# Fitting a nanobody to D-dopachrome decarboxylase

How do you grip a surface where prolines sit among histidines and charged side chains? Proline rings offer small nonpolar patches, while their polar neighbors need partners or access to water. That was the problem posed by a site of loops and helices on our target, D-dopachrome decarboxylase from octopus.

The structures were modeled, so every effect on binding is a prediction rather than a measurement.

Target sequence: MPICLLRTSLPRTGIPKAFEKHLSHKIAELLGKPIEKMSVIVHSDLAFCRAGSYDPAAFLEIRAIDVITASTTPKYTQVMVDYLSHNLSLPKERVYLQYVPLDKTHVGSGAP

Starting nanobody: QVQLQESGGGLVQPGGSLRLSCAASGSIEKFGAIGWYRQDPGKGRELVALILLGDRRIYAGSVKGRFTISRDNAKNTVYLEMSSLKPEDTAVYYCNAKDLRSEIPIPEFWGQGTQVTVSS

A model of the two together, with the target as the first chain:
Amino acid sequence: MPICLLRTSLPRTGIPKAFEKHLSHKIAELLGKPIEKMSVIVHSDLAFCRAGSYDPAAFLEIRAIDVITASTTPKYTQVMVDYLSHNLSLPKERVYLQYVPLDKTHVGSGAP
Amino acid sequence: QVQLQESGGGLVQPGGSLRLSCAASGSIEKFGAIGWYRQDPGKGRELVALILLGDRRIYAGSVKGRFTISRDNAKNTVYLEMSSLKPEDTAVYYCNAKDLRSEIPIPEFWGQGTQVTVSS
């Protein structure tokens, strides 16, 4: 059950309509996970200081079971930096990724 | 549909200044983002500067502090004032407008480009 958090100082008007939905599909494809197991939250308008700068930035945290390894994350980062930089109109150097491998015994859901 | 036309490119010495203009065939006020990209030969276009709704401005790190983006909605024109120009700023500069009211793929409009060359 991937849990993804996009945090950005961009105003909501600087984020495409329904971006949460599109980001869900993109990450599901990237991780090889079913869309039904995806959760994506987008927080805009944040007070965000990165590298000593308040210039617009975005930070995507991907939490997932089984797919986060030293061999997979470099490619995920390449894909997602390009995707976010393009669709959010941010310099690539202001787009950040973090990966959190989850233990399936630490994740629960009300869904069947 | 909007048509975008750049002007103001040219040859300049390092440390010099240029002002690029982008004239739009219609209102630019409603686009979610409008501004400038640049392209080196054989590479993709990279962001230089954008203005969002609410006048929030985005700059690439390589140009921050040297370039200033602005717009004049009455003239349907976006400007890029470039100062302290460096040889690495040499590129074709493209005007771009994005309709962020849409879902992705976002409707985008591009100009034909204007060459900026900074001599060593």

Numbering runs sequentially along each chain, without an antibody scheme. All mutations were in the nanobody, whose variable loops are CDR1, CDR2 and CDR3. At the outset, CDR3 lay across target G14, P16, K17 and H22, while CDR2 met target P11, T13 and P56.

## D55G, L100H and I106L

In CDR3, L100 rested on target G14 and P16, and I106 shared that proline. The nanobody's D55, in CDR2, had no lasting contact.

The predicted effect was positive, and this variant became the working design. H100 kept the leucine's contacts and added a hydrogen bond to target S89, L106 stayed on target P16, and G55 remained unengaged. Histidine may have helped by combining a flat packing surface with polar atoms, though its contribution was not isolated.

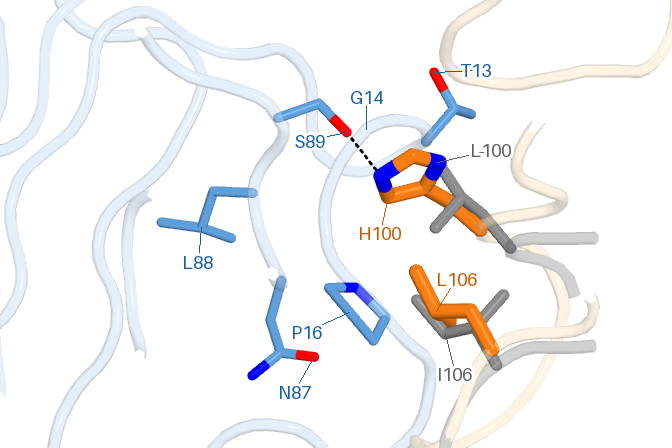
L100H and I106L, with old side chains gray and new ones orange, near target G14, P16 and S89 in blue. Throughout, dashed lines are the polar contacts of just the one model drawn; a bond that most other predictions lack is treated as absent in the text.

## R56L and I104E

R56 in CDR2 had a salt bridge to target D55, a hydrogen bond to the target Y54 backbone and contact with target P56. I104 in CDR3 nestled among target P16, H22, Y83 and N87.

The calculation favored the pair, and both were carried forward. L56 retained only target P56, and E104 merely grazed target H22. Elsewhere, nanobody L47, K98 and H100 gained packing against target S89, H86 and I15, respectively, while H100 lost its bond to S89. A resettling of the whole interface may have outweighed the local losses.

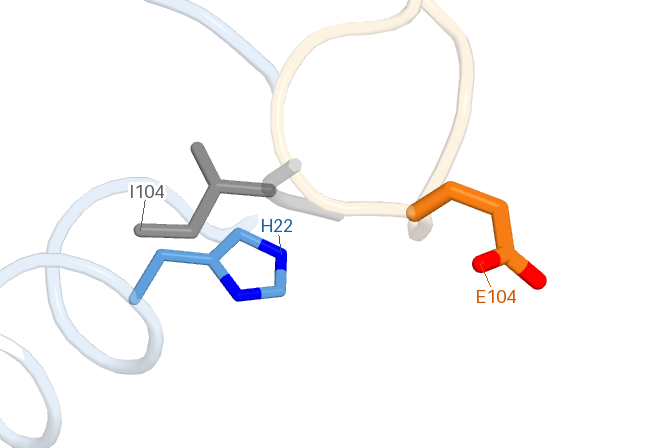
I104E beside target H22, with the old nanobody laid onto the new pose.

## L52W, Y59W and R101K

All three original residues made only glancing contact: in CDR2, L52 with target L10, G14 and S89, and Y59 with target P91; in CDR3, R101 with target K17.

This variant was strongly disfavored by the calculation, which could not place it reliably. Two tryptophans may have been too bulky here.

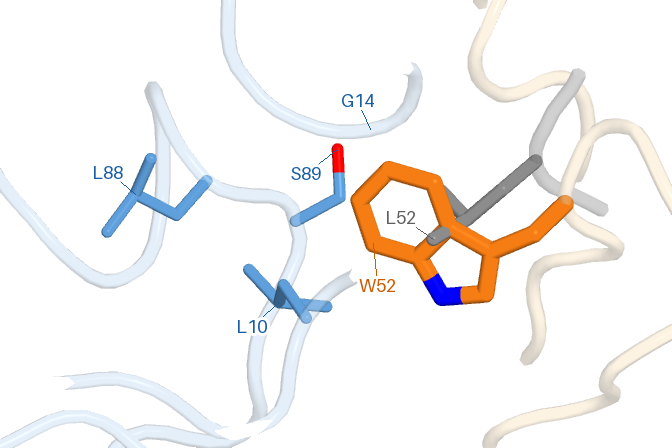
L52W near target L10, G14 and S89.

## I58L, E103S and P105L

I58 in CDR2 lay against target P56 and P91. In CDR3, E103 formed a salt bridge with target K17 and a backbone hydrogen bond to target H22, on which P105 also rested.

The predicted effect was strongly negative. No dependable binding geometry emerged, so the effects of shape, charge and loop stiffness could not be separated.

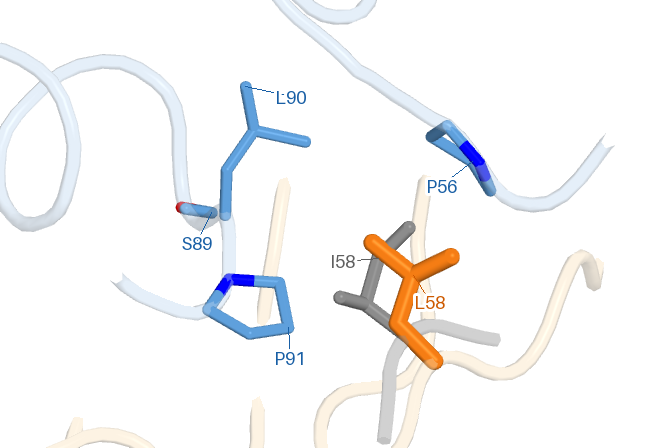
I58L near target P56 and P91.

## L52F and I58E

Both mutations fell in CDR2, where L52 skimmed target L10, G14 and S89, and I58 spanned target P56 and P91.

The calculation heavily disfavored them and gave no trustworthy complex. Placing a carboxylate against proline rings could cost hydration without supplying a partner.

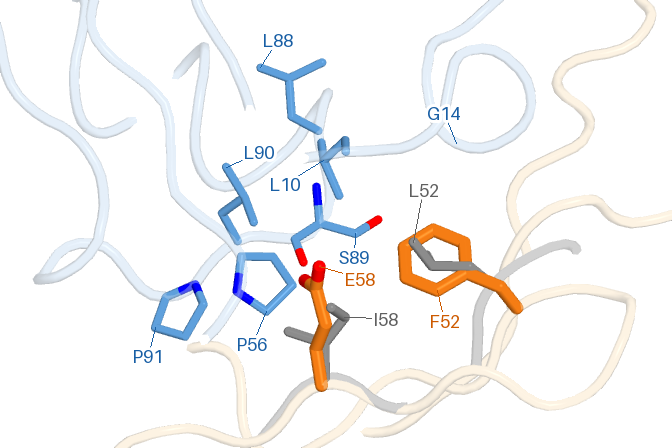
I58E and L52F near target L10, P56 and P91, with the variant laid onto the earlier pose.

## I58K and H100R

Positive charges replaced I58, on the two target prolines, and H100, which covered target G14, I15 and P16 and bonded backbone to backbone with target K17.

The result was a large negative predicted effect, with the nanobody's position unresolved. Long, charged side chains plausibly suited neither of these uncharged patches.

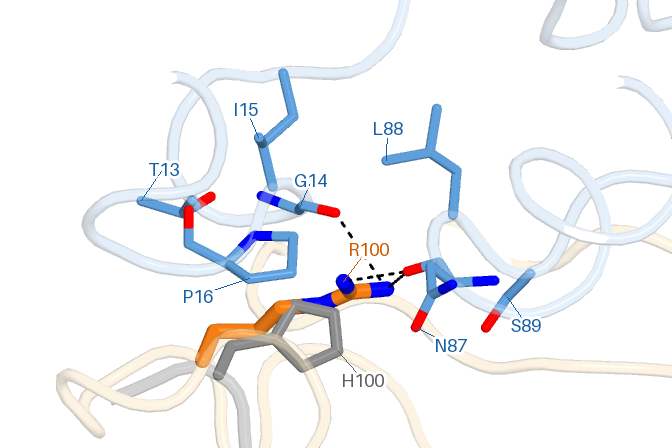
H100R near target G14, I15 and P16.

## I58T, Y59D and K98P

I58 contacted target P56 and P91, Y59 brushed the latter, and K98 in CDR3 leaned on target H86.

This combination was sharply disfavored, and the model found no convincing placement. CDR2 may have lost useful nonpolar surface, or proline may have distorted the base of CDR3.

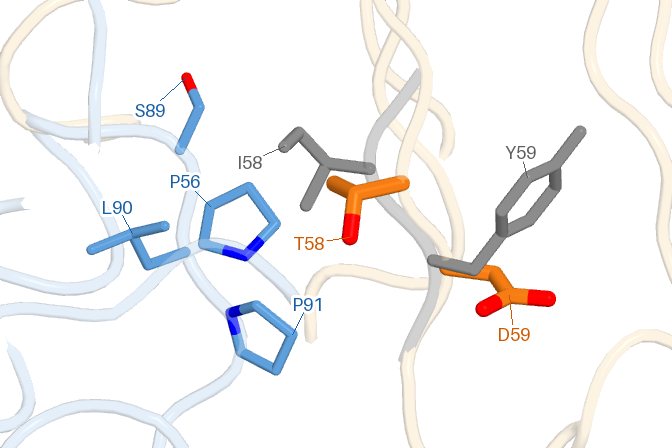
I58T and Y59D near target P56 and P91, with the variant superimposed on the earlier pose.

## K98N, H100E and E103S

Within CDR3, K98 met target H86, H100 lay along target G14 to P16, and E103 paired with target K17.

The prediction was strongly negative and the geometry uncertain. Altering three contacting side chains together probably left the loop poorly supported.

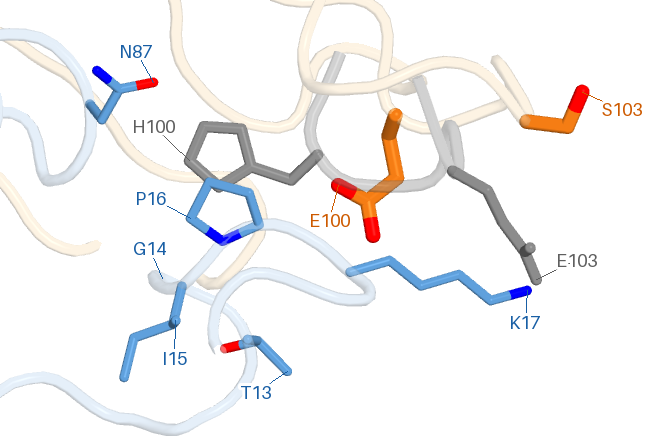
H100E and E103S near target G14, P16 and K17, with the variant laid onto the earlier pose.

## K98T, S102D and L106I

Before mutation, K98 rested on target H86, S102 just reached target K17, and L106 sat against target P16 and N87.

The calculation strongly disfavored the variant. Neither T98 nor D102 held a contact, and I106 kept only target P16. The E103 salt bridge and P105 packing also disappeared. Losing hold of target H86 and N87 was one plausible cause.

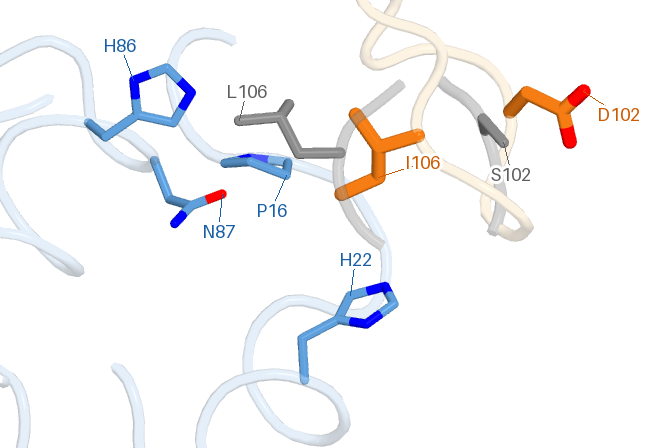
L106I and S102D near target P16, H22 and N87.

## L50M, I58F and S102R

In CDR2, L50 met target S89 and I58 met target P56 and P91. S102 lightly touched target K17.

The predicted effect was large and negative. Yet F58 kept both prolines and added target L10, S89 and L90, while M50 and R102 preserved the old contacts. In CDR3, E103 lost its salt bridge and P105 its packing. More contact did not mean a better fit, and the contacts alone left the penalty unexplained.

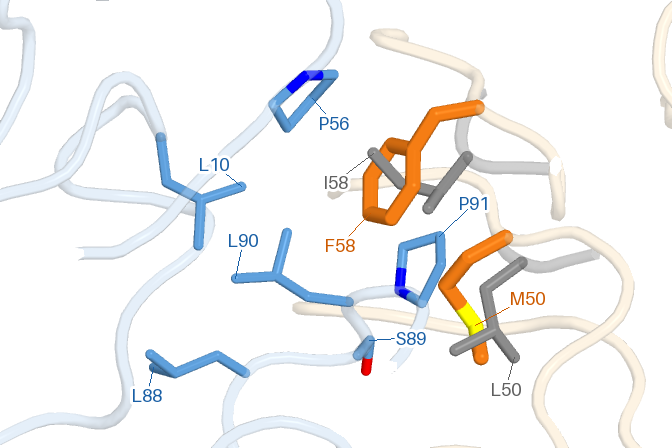
I58F and L50M near target L10, P56, S89 and P91.

## K98L, H100F and P105T

These mutations replaced K98 at target H86, H100 along target G14 to K17, and P105 at target H22.

They were heavily disfavored by the calculation. F100 reproduced the histidine's contacts, but L98 only skimmed target H86, N87 and S89, and T105 only target A18. A new salt bridge from E104 to target K21 did not compensate. Looser packing at positions 98 and 105 may have been responsible.

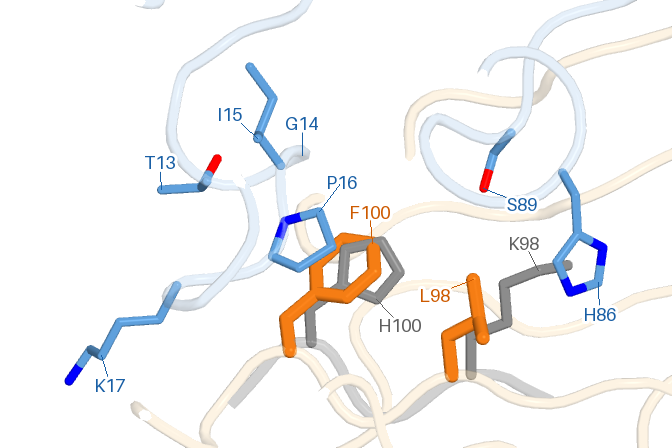
H100F and K98L near target G14, P16, K17 and H86.

## L53R, R101E and P107I

L53 in CDR2 grazed target T13. In CDR3, R101 grazed target K17, and P107 had no persistent partner.

The predicted effect was positive, and all three joined the working design. The new side chains were no more engaged than the old. However, H100 gained a hydrogen bond to the target T13 backbone, and the E104 backbone gained one to target H22, while I58 lost its packing against target P56. The benefit may have been indirect, through loop shape or charge distribution.

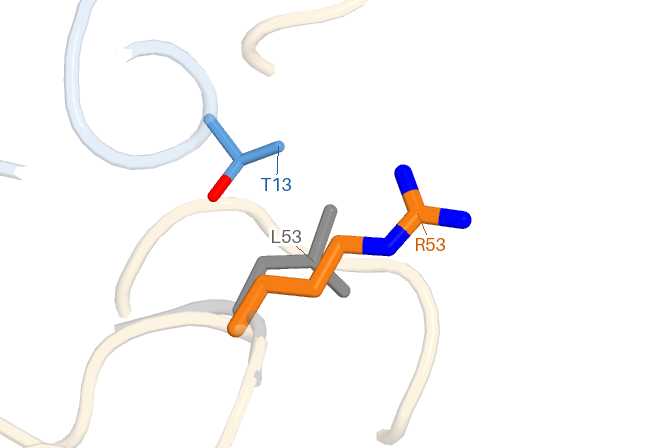
L53R beside target T13.

## K98L and E108S

Both original CDR3 residues lay against target H86, and E108 also hydrogen-bonded to it.

The calculation disfavored the pair by a wide margin. S108 kept a hydrogen bond but lost the packing, and L98 shifted to target N87. Framework Y37 traded packing for a hydrogen bond to target H86, and H100 lost its bond to target T13. Hydrogen bonds apparently could not replace the side chains enclosing target H86.

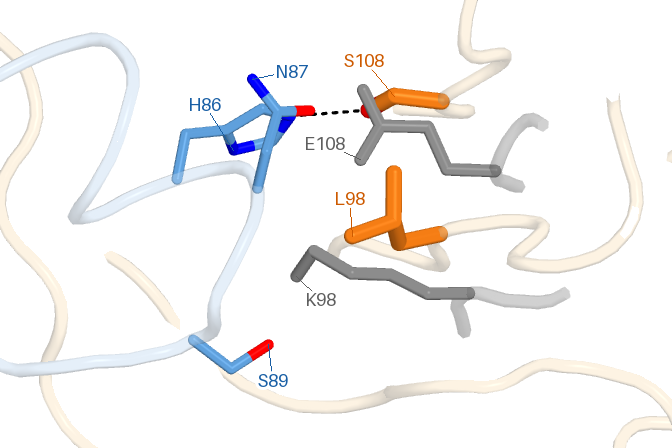
K98L and E108S near target H86 and N87.

## G32P, P105G and L106V

G32 in CDR1 made faint contact with target T13, while P105 rested on target H22 and L106 on target N87.

A strongly negative predicted effect followed. P32 had no stable contact, G105 offered target H22 a backbone hydrogen bond in place of a ring, and V106 touched target P16 and N87. Nanobody L56, H100 and E104 all lost interactions. Exchanging glycine and proline changes backbone freedom, which may have unsettled both loops.

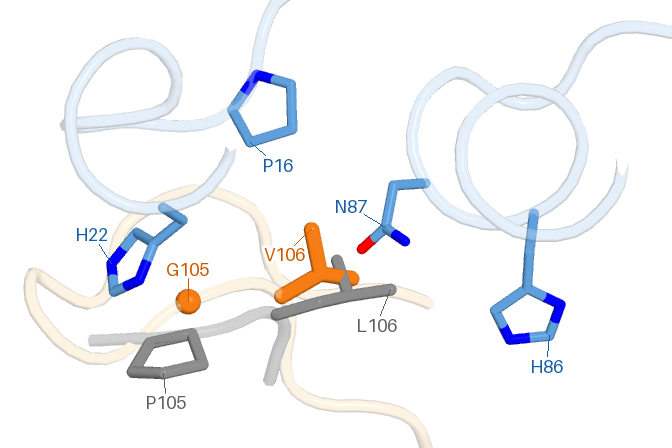
L106V and P105G near target P16, H22 and N87.

## E29S and E103D

E29 in CDR1 had no regular target partner. E103 lay against target K17, formed a salt bridge with it, and bonded through its backbone to target H22.

The predicted effect was about neutral, and the working design stayed. D103 lost the packing but kept both polar interactions, suggesting that a shorter acid could serve.

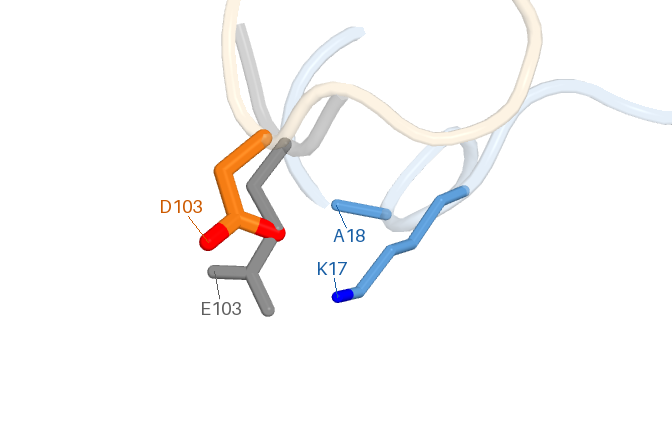
E103D near target K17 and A18.

## L50P, S102L and E104N

L50 sat on target S89, S102 brushed target K17, and the E104 backbone bonded to target H22.

The calculation was essentially indifferent, so these mutations were not kept. P50 and L102 preserved the old contacts, and N104 lay against target H22. The E103 salt bridge and P105 packing vanished, while K98 gained a hydrogen bond to the target H86 backbone, and L47 and L106 reached target P91 and P16, respectively. Gains and losses may have balanced.

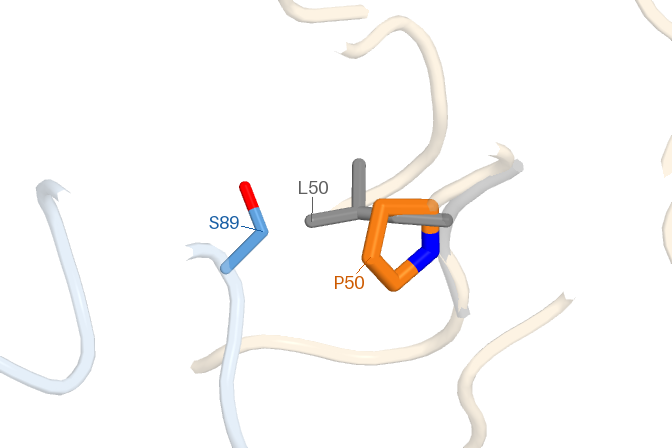
L50P beside target S89.

## K98L, P105E and L106R

K98, P105 and L106 rested on target H86, H22 and N87, respectively.

The variant was strongly disfavored by the calculation. E105 held no contact, L98 and R106 only skirted the region around target H86, and the hydrogen bonds from H100 to target T13 and E104 to target H22 were lost. CDR3 probably no longer sat closely against the surface.

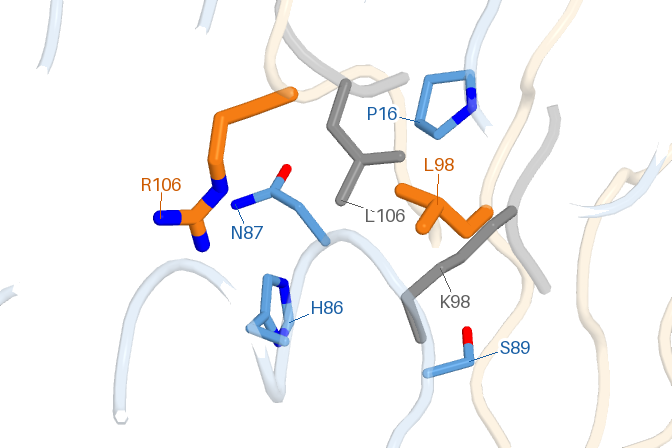
L106R and K98L near target H86, N87 and S89.

## The resulting design

The best design carried L53R, D55G, R56L, L100H, R101E, I104E, I106L and P107I. The calculation strongly favored it over the start and modeled its interface with confidence.

Final sequence: QVQLQESGGGLVQPGGSLRLSCAASGSIEKFGAIGWYRQDPGKGRELVALILRGGLRIYAGSVKGRFTISRDNAKNTVYLEMSSLKPEDTAVYYCNAKDHESEEPLIEFWGQGTQVTVSS

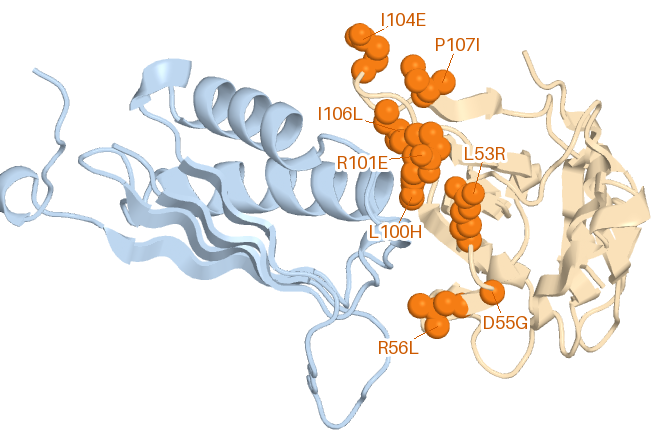
The whole final complex, with the target pale blue, the nanobody pale orange and side chains that differ from the start as orange spheres.

## What this target wants

The predictions favored enclosing target H86 with long or aromatic side chains: K98 and E108 from CDR3, and Y37 and W110 from the framework. They favored histidine at 100, lying along target G14 to P16 and bonding to the nearby backbone, with P105 on target H22 and L106 on target N87. Either acid at 103 could pair with target K17, although that bridge was not indispensable.

A second patch favored medium-sized aliphatic residues: L47 and L50 at target S89, and L52, L56 and I58 at target P11, P56 and P91, respectively. Framework K64 added a salt bridge to target D55.

Every variant that replaced I58, K98, H100 or P105, or made L52 aromatic, was strongly disfavored, though always with other mutations present. The predictions therefore favored leaving those residues alone, avoiding extra bulk or charge against the target's prolines, and exploring lightly engaged positions such as 53, 101 and 107.